The target is a DUF2267 domain-containing protein from Myxococcaceae.

Target sequence: MAQAHENETEKQERHERRHDAHVRATYAAFIRHLCELSALPPALAECAAVSVLGALERRLMPDGARNLESQLPRLLVAFLPPAEERPPRPRRFGREALVESVAEDLQMPVDRAELVVRSVLRAFQDQISEGEADKVASNLPADLQALWRLTQ

Starting minibinder sequence: DDEEEEEIEEAVDPLGDFLERMAKKYAREASEDEDDEERRRRRIERLKRRLERAVSLVRDELIELIASQ

Backbone model:
């Protein structure tokens, strides 16, 4: 590959590289913040974020999930299945089932998983706009909405 | 004649084990009414590869930051 090209192609690659670095930095900053909130090691924090986001995605209507995901780090959203591989209808479940699902995904006791879920929900809310957070809450059943509101 | 052994035969790797569980979970949810075991297996493999690519993107960022010091 010739490397002395500095025309439009090189400018384009530089722009794309800078954009990619920003997206990854946003992911890293999000995971760092979640580690601070949860006291989890980074690898487990990544798993926790994916597990909770996946649970929310399955509970929300497709448009609601898309809106939420649009305000989260792109590299986090990349861990979710593409729309083609998602169930056609949201699943109906509440707080207990969500926490049990996360506990199973992370292979930890339910009591610990509940604390992790609260930290992840808090981290999501710190990342997204207040308007988006309100929309997500309004589309959740009452017990999940209460959990969302209790995150600190 | 056995299915190939699972690829999770490595030392405790919480992320790798987690991603495999998630790929299997996603595949079950997407094809709940599908009886074709071969199609389900291909879907699991496709989802695993997608997840591995996502991990690679995250890992490359860390390597690049260290090297650019």
């Amino acid at each position: 590959m010739a490397q002395a090209h500095e025309n439009e192609t090189e400018k384009q690659e530089r722009h794309e590289r800078r954009h990619d670095a920003h997206v990854r930095a946003t992911y890293a900053a999000f995971i760092r913040h979640l580690c601070e909130l949860s006291a989890l090691p980074p690898a487990l924090a990544e798993c926790a974020a994916v597990s909770v986001l996946g649970a929310l995605e399955r509970r929300l209507m497709p448009d609601g999930a898309r809106n939420l995901e649009s305000q989260l780090p792109r590299l986090l959203v990349a861990f979710l299945p593409p729309a083609e591989e998602r169930p056609p209808r949201p699943r109906r479940f509440g707080r207990e089932a969500l926490v049990e699902s996360v506990a199973e995904d992370l292979q930890m006791p339910v009591d610990r998983a509940e604390l992790v879920v609260r930290s992840v929900l808090r981290a999501f809310q710190d990342q997204i706009s207040e308007g988006e957070a309100d929309k997500v809450a309004s589309n959740l059943p009452a017990d999940l909405q209460a959990l969302w509101r209790l995150t600190q | 004649d056995d299915e190939e052994e699972e690829e999770i035969e490595e030392a405790v790797d919480p992320l790798g084990d987690f991603l495999e569980r998630m790929a299997k979970k996603y595949a079950r949810e997407a094809s709940e009414d599908e009886d074709d075991e071969e199609r389900r297996r291909r879907r699991i493999e496709r989802l695993k590869r997608r997840l591995e690519r996502a991990v690679s993107l995250v890992r490359d960022e860390l390597i690049e930051l260290i090297a650019s010091q």

All structures and binding effects described here are computed predictions, not experimental measurements.

What happens with threonine in place of Val58 and proline in place of Glu61, both in the binder's second helix?

Result: Predicted affinity increases. Thr58 keeps valine's contacts with target Tyr27 and Leu75 and also reaches Phe79. Pro61 still rests against target Arg24, although glutamate's salt bridge is gone. Close packing may matter more here than that charge pair, but neither replacement can be credited alone. This candidate becomes the parent, the design on which further replacements are made.

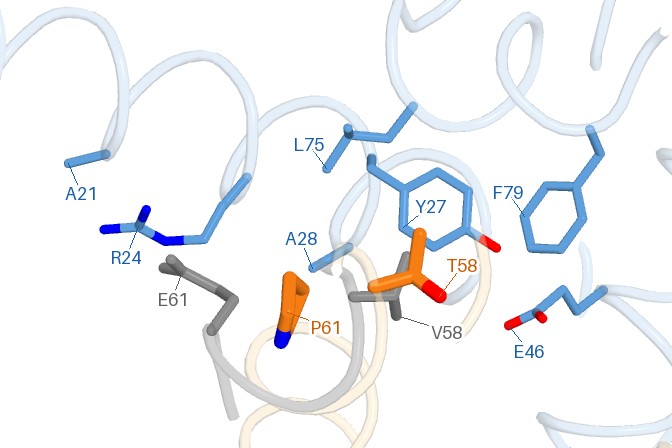
Thr58 and Pro61 near target Arg24, Tyr27, Leu75 and Phe79, with old side chains gray, new ones orange and target residues blue. Each close-up shows one of several predicted models, with close polar atoms joined by dashes; a bond that most other predictions lack is treated as absent in the text.

How does the binder fare with glutamine in place of Glu29, in its first helix?

Result: Predicted affinity is essentially unchanged, so the parent stays. Glutamate forms a salt bridge with target Arg58. Glutamine, similar in length but neutral, still lies against Arg58 and also meets Pro87, which suggests that the charge is dispensable if the packing remains.

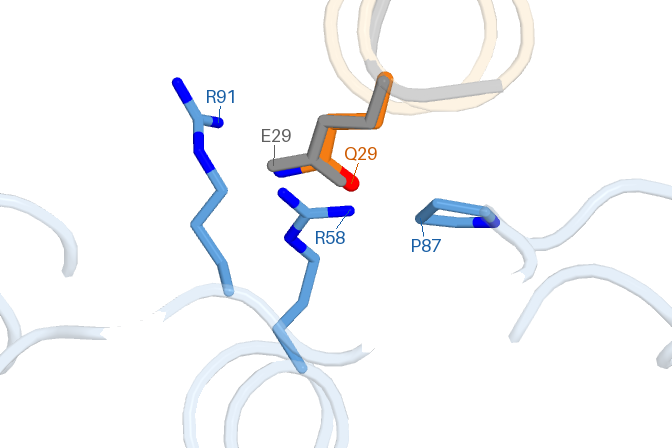
Glutamine in place of Glu29, with target Arg58, Pro87 and Arg91.

What is the effect of glutamine in place of Val55, in the second helix?

Result: The candidate gains predicted affinity and becomes the parent. Valine sits against target Phe79, whereas glutamine only grazes it, so the local contacts do not explain the gain. A new contact between binder Leu15 and target Glu46 may reflect a small shift in how the binder sits.

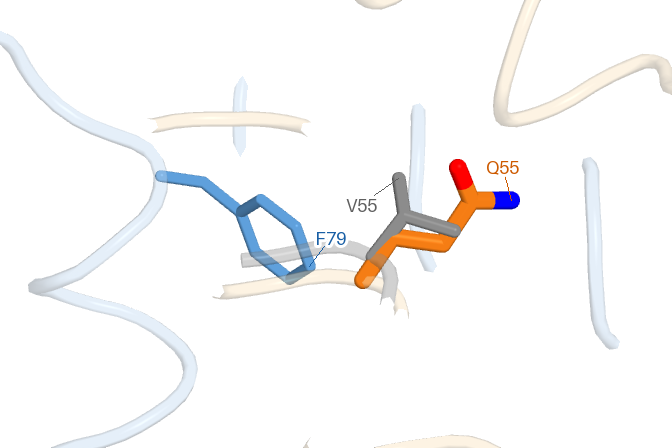
Glutamine in place of Val55, beside target Phe79.

What follows from isoleucine in place of both Leu62 and Leu65, late in the second helix?

Result: Predicted affinity holds steady, and the parent is kept. Neither leucine has a lasting contact with the target. Ile62 just brushes target Ala21 and Ile65 finds no partner, so the change in branching has little to act on.

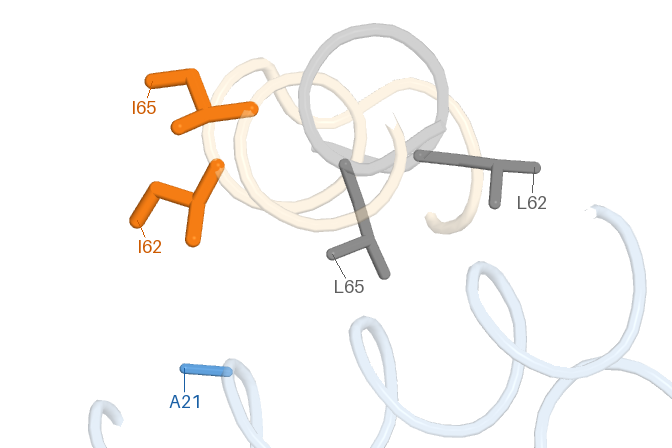
Isoleucines at 62 and 65 near target Ala21, with the old binder overlaid on the new pose.

How does methionine in place of Phe18, in the first helix, affect the design?

Result: Predicted affinity decreases sharply, and the replacement is dropped. The phenyl ring nestles among target Cys47, Val50, Ser51 and Asp105. Methionine loses Ser51, and elsewhere binder Tyr26 loses its hydrogen bond to the backbone of target Phe79. A flexible chain, though hydrophobic, probably fills this site less well than a broad, rigid ring.

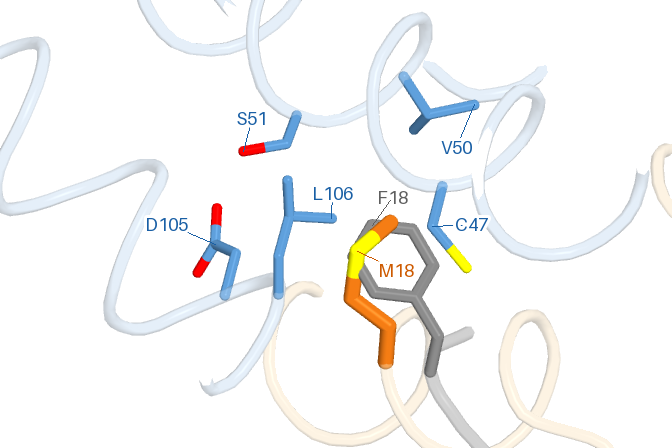
Methionine in place of Phe18, among target Cys47, Val50, Ser51, Asp105 and Leu106.

What about glutamate in place of Arg42 together with histidine in place of Arg50, both in the second helix?

Result: There is no appreciable change in predicted affinity, and the parent remains. Position 42 has no stable target contact with either charge. His50 reproduces arginine's packing on target Pro82 and its hydrogen bond to the Leu80 backbone, and adds one to the Ala78 backbone.

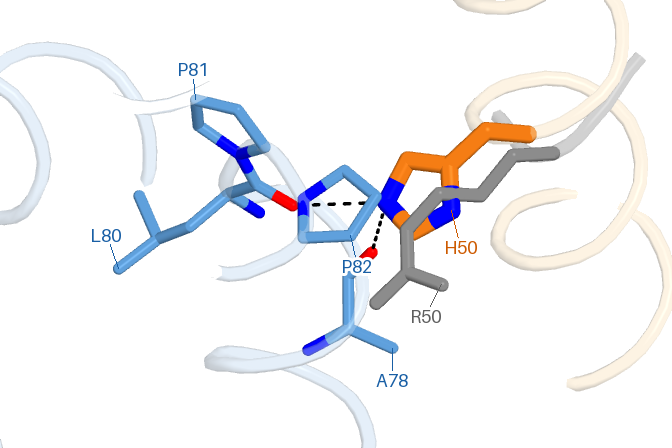
Histidine in place of Arg50, with target Ala78, Leu80, Pro81 and Pro82.

What does lysine in place of Met22 do in the first helix?

Result: Predicted affinity stays about level, so lysine is not adopted. Like methionine, it lies against target Asp105, and its positive charge adds a salt bridge. Meanwhile binder Glu29 loses its salt bridge to target Arg58, which may offset any benefit.

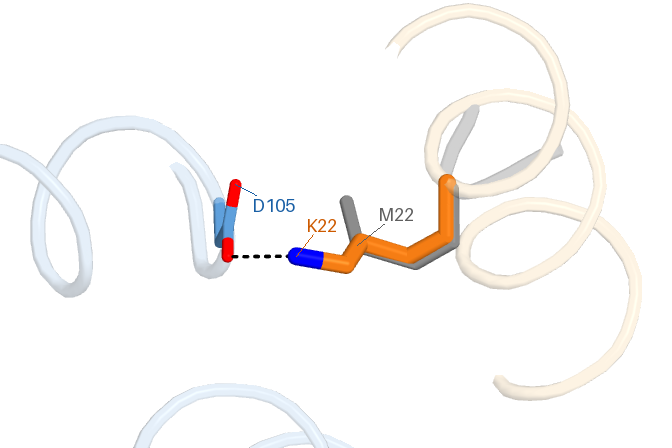
Lysine in place of Met22, beside target Asp105.

What happens with phenylalanine in place of Tyr26, also in the first helix?

Result: The candidate's predicted affinity decreases, and tyrosine stays. Both rings contact target Leu80 and Pro81, but only tyrosine has a hydroxyl to donate a hydrogen bond to the backbone of target Phe79. Losing that bond is the likeliest cause, though binder Leu15 also slips off target Glu46.

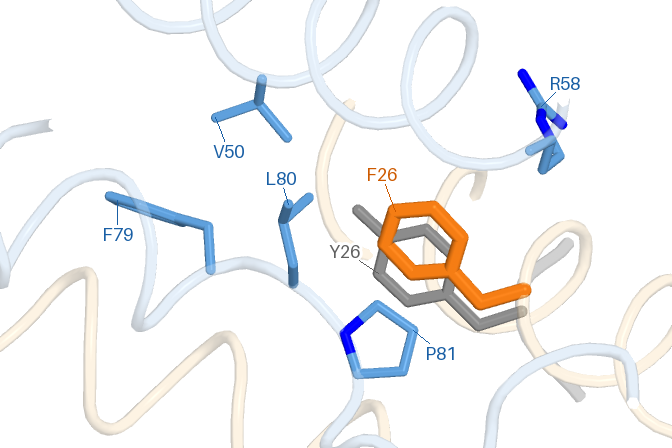
Phenylalanine in place of Tyr26, with target Phe79, Leu80 and Pro81.

How does the design respond to methionine in place of Leu65?

Result: Predicted affinity is much the same, and the parent is retained. Neither side chain settles against the target, consistent with the earlier tolerance of isoleucine here.

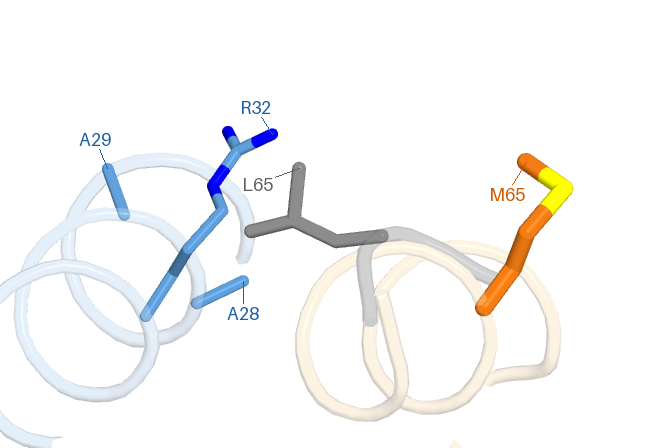
Methionine in place of Leu65, near target Ala28, Ala29 and Arg32.

What comes of methionine in place of Leu19, in the first helix, with asparagine in place of Leu62?

Result: Predicted affinity decreases, so neither is kept. Leu19 packs against target Phe79, which methionine hardly reaches, and binder Tyr26 loses touch with target Leu80. Position 62 has no firm target contact before or after. Looser packing at 19 is a plausible cause, but asparagine, which tends to destabilize helices, could contribute.

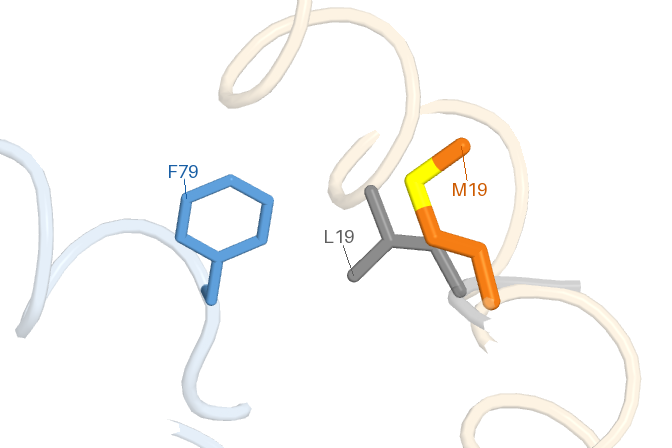
Methionine in place of Leu19, beside target Phe79.

What is the effect of tyrosine in place of both Arg59 and Ile66, in the second helix?

Result: The pair leaves predicted affinity about where it is, and the parent stands. Position 59 holds no consistent contact in either design. Ile66 only skims target Arg32, while Tyr66 leans on Pro42, and binder Thr58 gains a hydrogen bond to target Glu46. These added contacts bring no evident benefit.

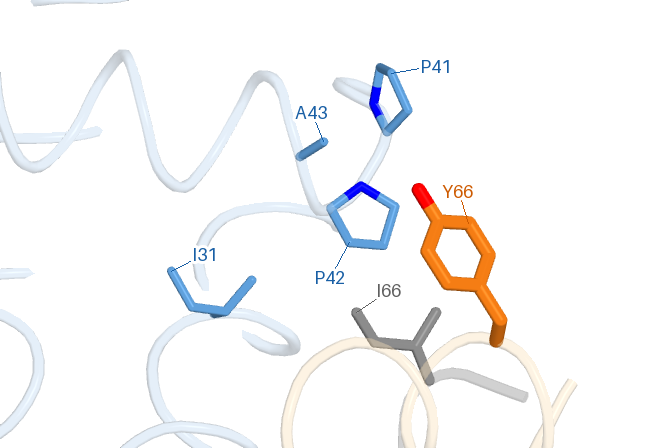
Tyrosine in place of Ile66, with target Ile31, Pro41, Pro42 and Ala43.

How does tyrosine in place of Phe18 fare alongside lysine in place of Arg59?

Result: A large decrease in predicted affinity rules this candidate out. Tyr18 keeps much of phenylalanine's packing and forms hydrogen bonds to target Ser51 and the Cys47 backbone, yet binder Tyr26 loses its bond to target Phe79. The extra hydroxyl may crowd a snug site and nudge the helix. Position 59 stays clear of the target, making Tyr18 the likelier cause, although it is not tested alone.

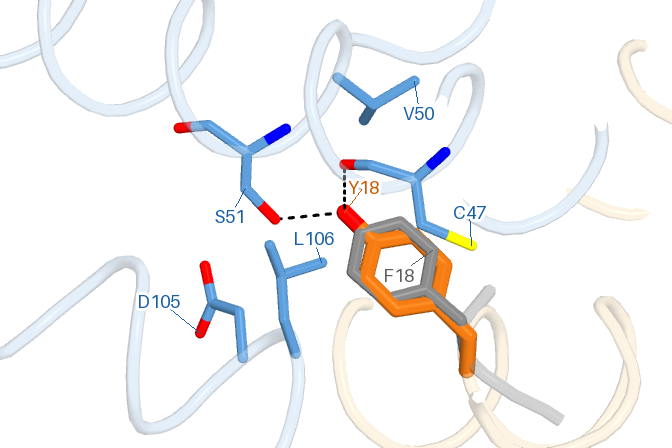
Tyrosine in place of Phe18, among target Cys47, Val50, Ser51, Asp105 and Leu106.

What does histidine in place of Arg50 do by itself?

Result: Predicted affinity shows no real change, and arginine stays. Histidine again preserves the contacts with target Leu80 and Pro82 and adds a hydrogen bond to the Ala78 backbone. Either hydrogen-bond donor appears to serve this stretch of target backbone.

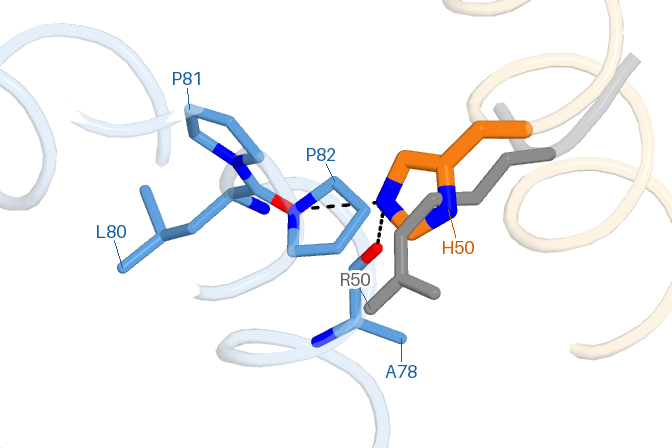
Histidine in place of Arg50, near target Ala78, Leu80, Pro81 and Pro82.

What happens with serine in place of Glu29?

Result: Predicted affinity decreases steeply, and glutamate is retained. Serine gives up both the salt bridge and the packing with target Arg58 and only grazes Pro87. Since neutral glutamine is tolerated, lost reach is a better explanation than lost charge.

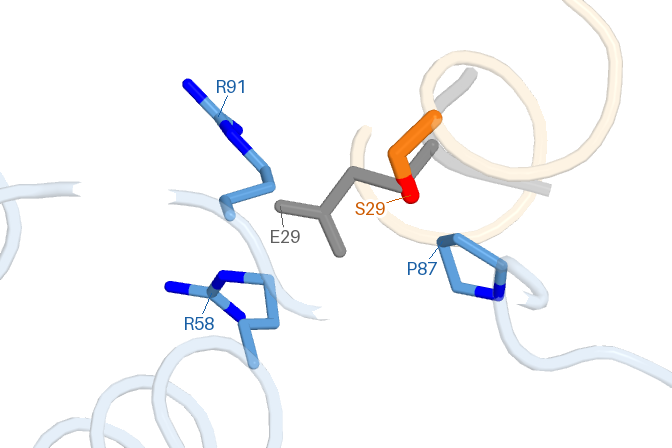
Serine in place of Glu29, with target Arg58, Pro87 and Arg91.

How does phenylalanine in place of Leu62 affect the binder?

Result: Predicted affinity is effectively the same, so the parent continues. The larger ring, like leucine, makes no lasting contact with the target, and its extra hydrophobic surface seems to go unused.

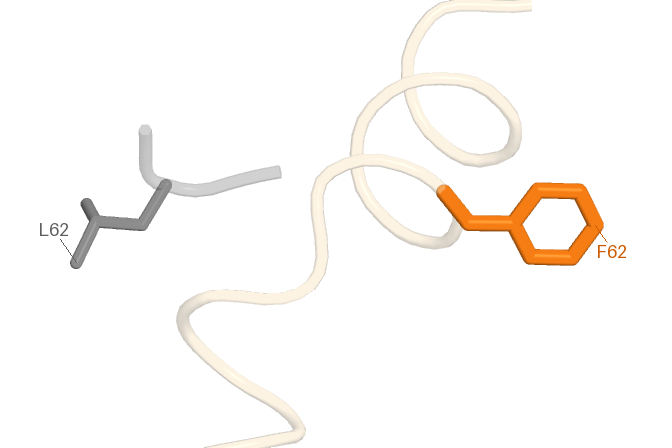
Phenylalanine in place of Leu62, with the old binder overlaid on the new pose and no target residue near enough to draw.

What follows from phenylalanine in place of Pro14, early in the first helix?

Result: Predicted affinity increases, and this candidate becomes the parent. Proline touches target Ala43, whereas phenylalanine extends to Leu44 and Cys47, probably enlarging the hydrophobic patch around binder Phe18. Farther away, binder Glu29 gains a salt bridge to target Arg91, and binder Pro61 and Leu62 meet target Ala28 and Pro42, respectively.

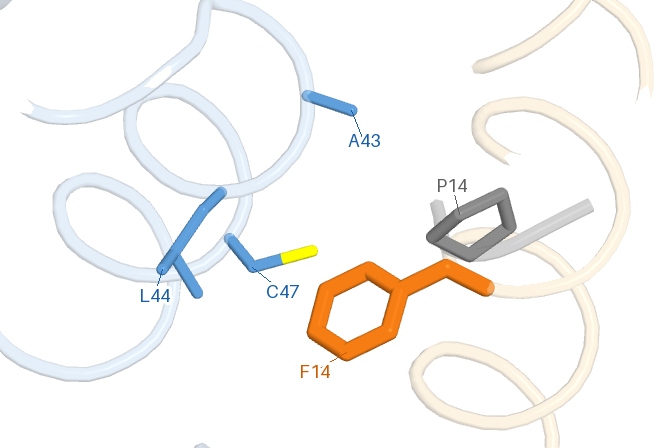
Phenylalanine in place of Pro14, with target Ala43, Leu44 and Cys47.

What is the effect of aspartate in place of Phe18?

Result: There is a large decrease in predicted affinity, and the parent is unchanged. Aspartate keeps contact with target Cys47 but loses Val50, Ser51, Asp105 and Leu106. Binder Phe14 also loses its packing, and Tyr26 its hydrogen bond. A short, negative side chain is probably ill suited to a largely nonpolar site bordered by another aspartate.

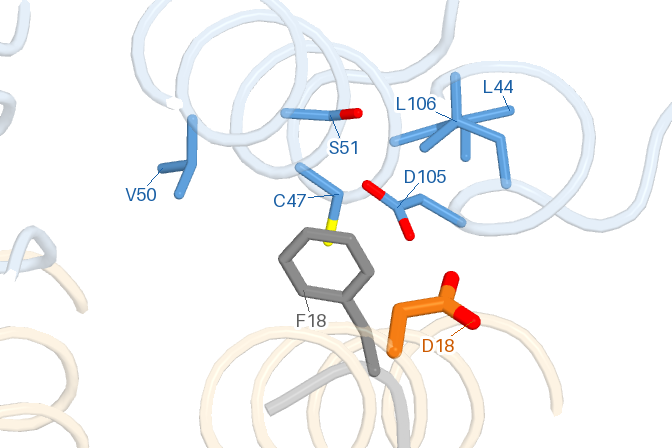
Aspartate in place of Phe18, near target Cys47, Val50, Ser51, Asp105 and Leu106.

What happens with arginine in place of Leu15 and histidine in place of Ala30, both in the first helix?

Result: Predicted affinity decreases, and neither replacement is carried forward. Leu15 rests on target Ala43, Glu46 and Cys47. Arginine keeps Ala43 and forms a salt bridge with Glu46, but loses Cys47. His30 presses against target Glu85 and Arg86, where alanine only brushes Glu85 and Pro87. Lost hydrophobic packing or added bulk could be responsible, and the pair does not separate them.

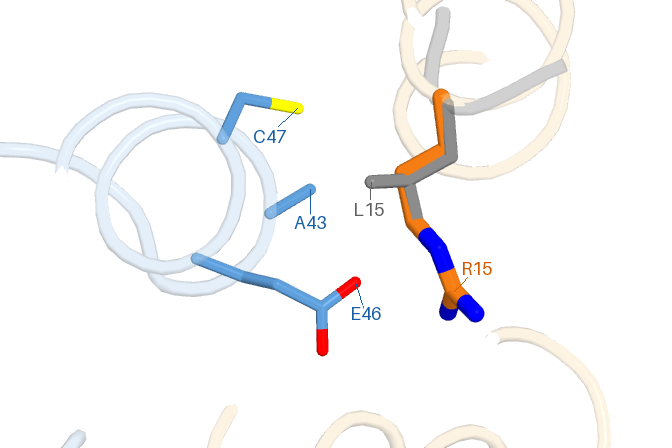
Arginine in place of Leu15, with target Ala43, Glu46 and Cys47.

The best design overall carries Phe14, Gln55, Thr58 and Pro61. Its predicted affinity is far higher than that of the starting binder, and its interface is modelled with confidence.

Final sequence: DDEEEEEIEEAVDFLGDFLERMAKKYAREASEDEDDEERRRRRIERLKRRLERAQSLTRDPLIELIASQ

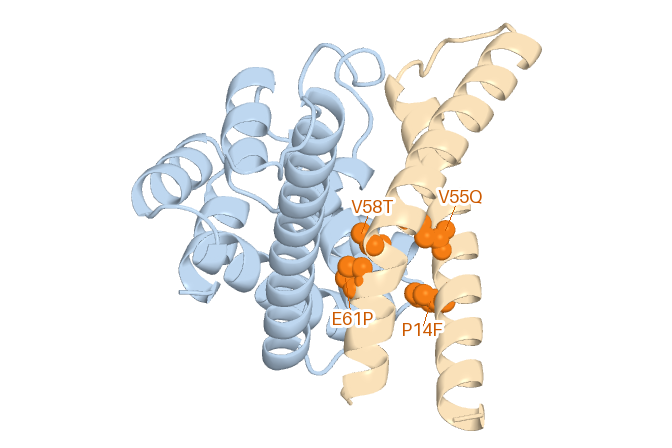
The whole final complex, with the target pale blue, the binder pale orange and the side chains that differ from the start shown as orange spheres.

Against this target, the predictions favor close hydrophobic packing from the binder's first helix. Phe18 is especially sensitive, in its site among target Cys47, Val50, Ser51, Asp105 and Leu106. Phenylalanine at 14 extends that patch to target Leu44, and leucines at 15 and 19 are worth keeping, though each is only replaced as part of a pair. Position 26 favors tyrosine for its hydrogen bond to the target Phe79 backbone, and position 29 favors a polar side chain long enough to reach target Arg58.

In the second helix, the predictions favor Thr58 and Pro61 together, against target Arg24, Tyr27, Leu75 and Phe79, along with glutamine at 55 and either arginine or histidine at 50. Binder positions 62, 65 and 66 contact the target around Pro42 in the final model, but the replacements tried there in an earlier parent bring no gain.

The predictions argue against methionine, aspartate and probably tyrosine at 18, against removing the Tyr26 hydroxyl, and against shortening position 29 to serine. They also discourage trading a well-fitting hydrophobic side chain for an extra salt bridge or hydrogen bond.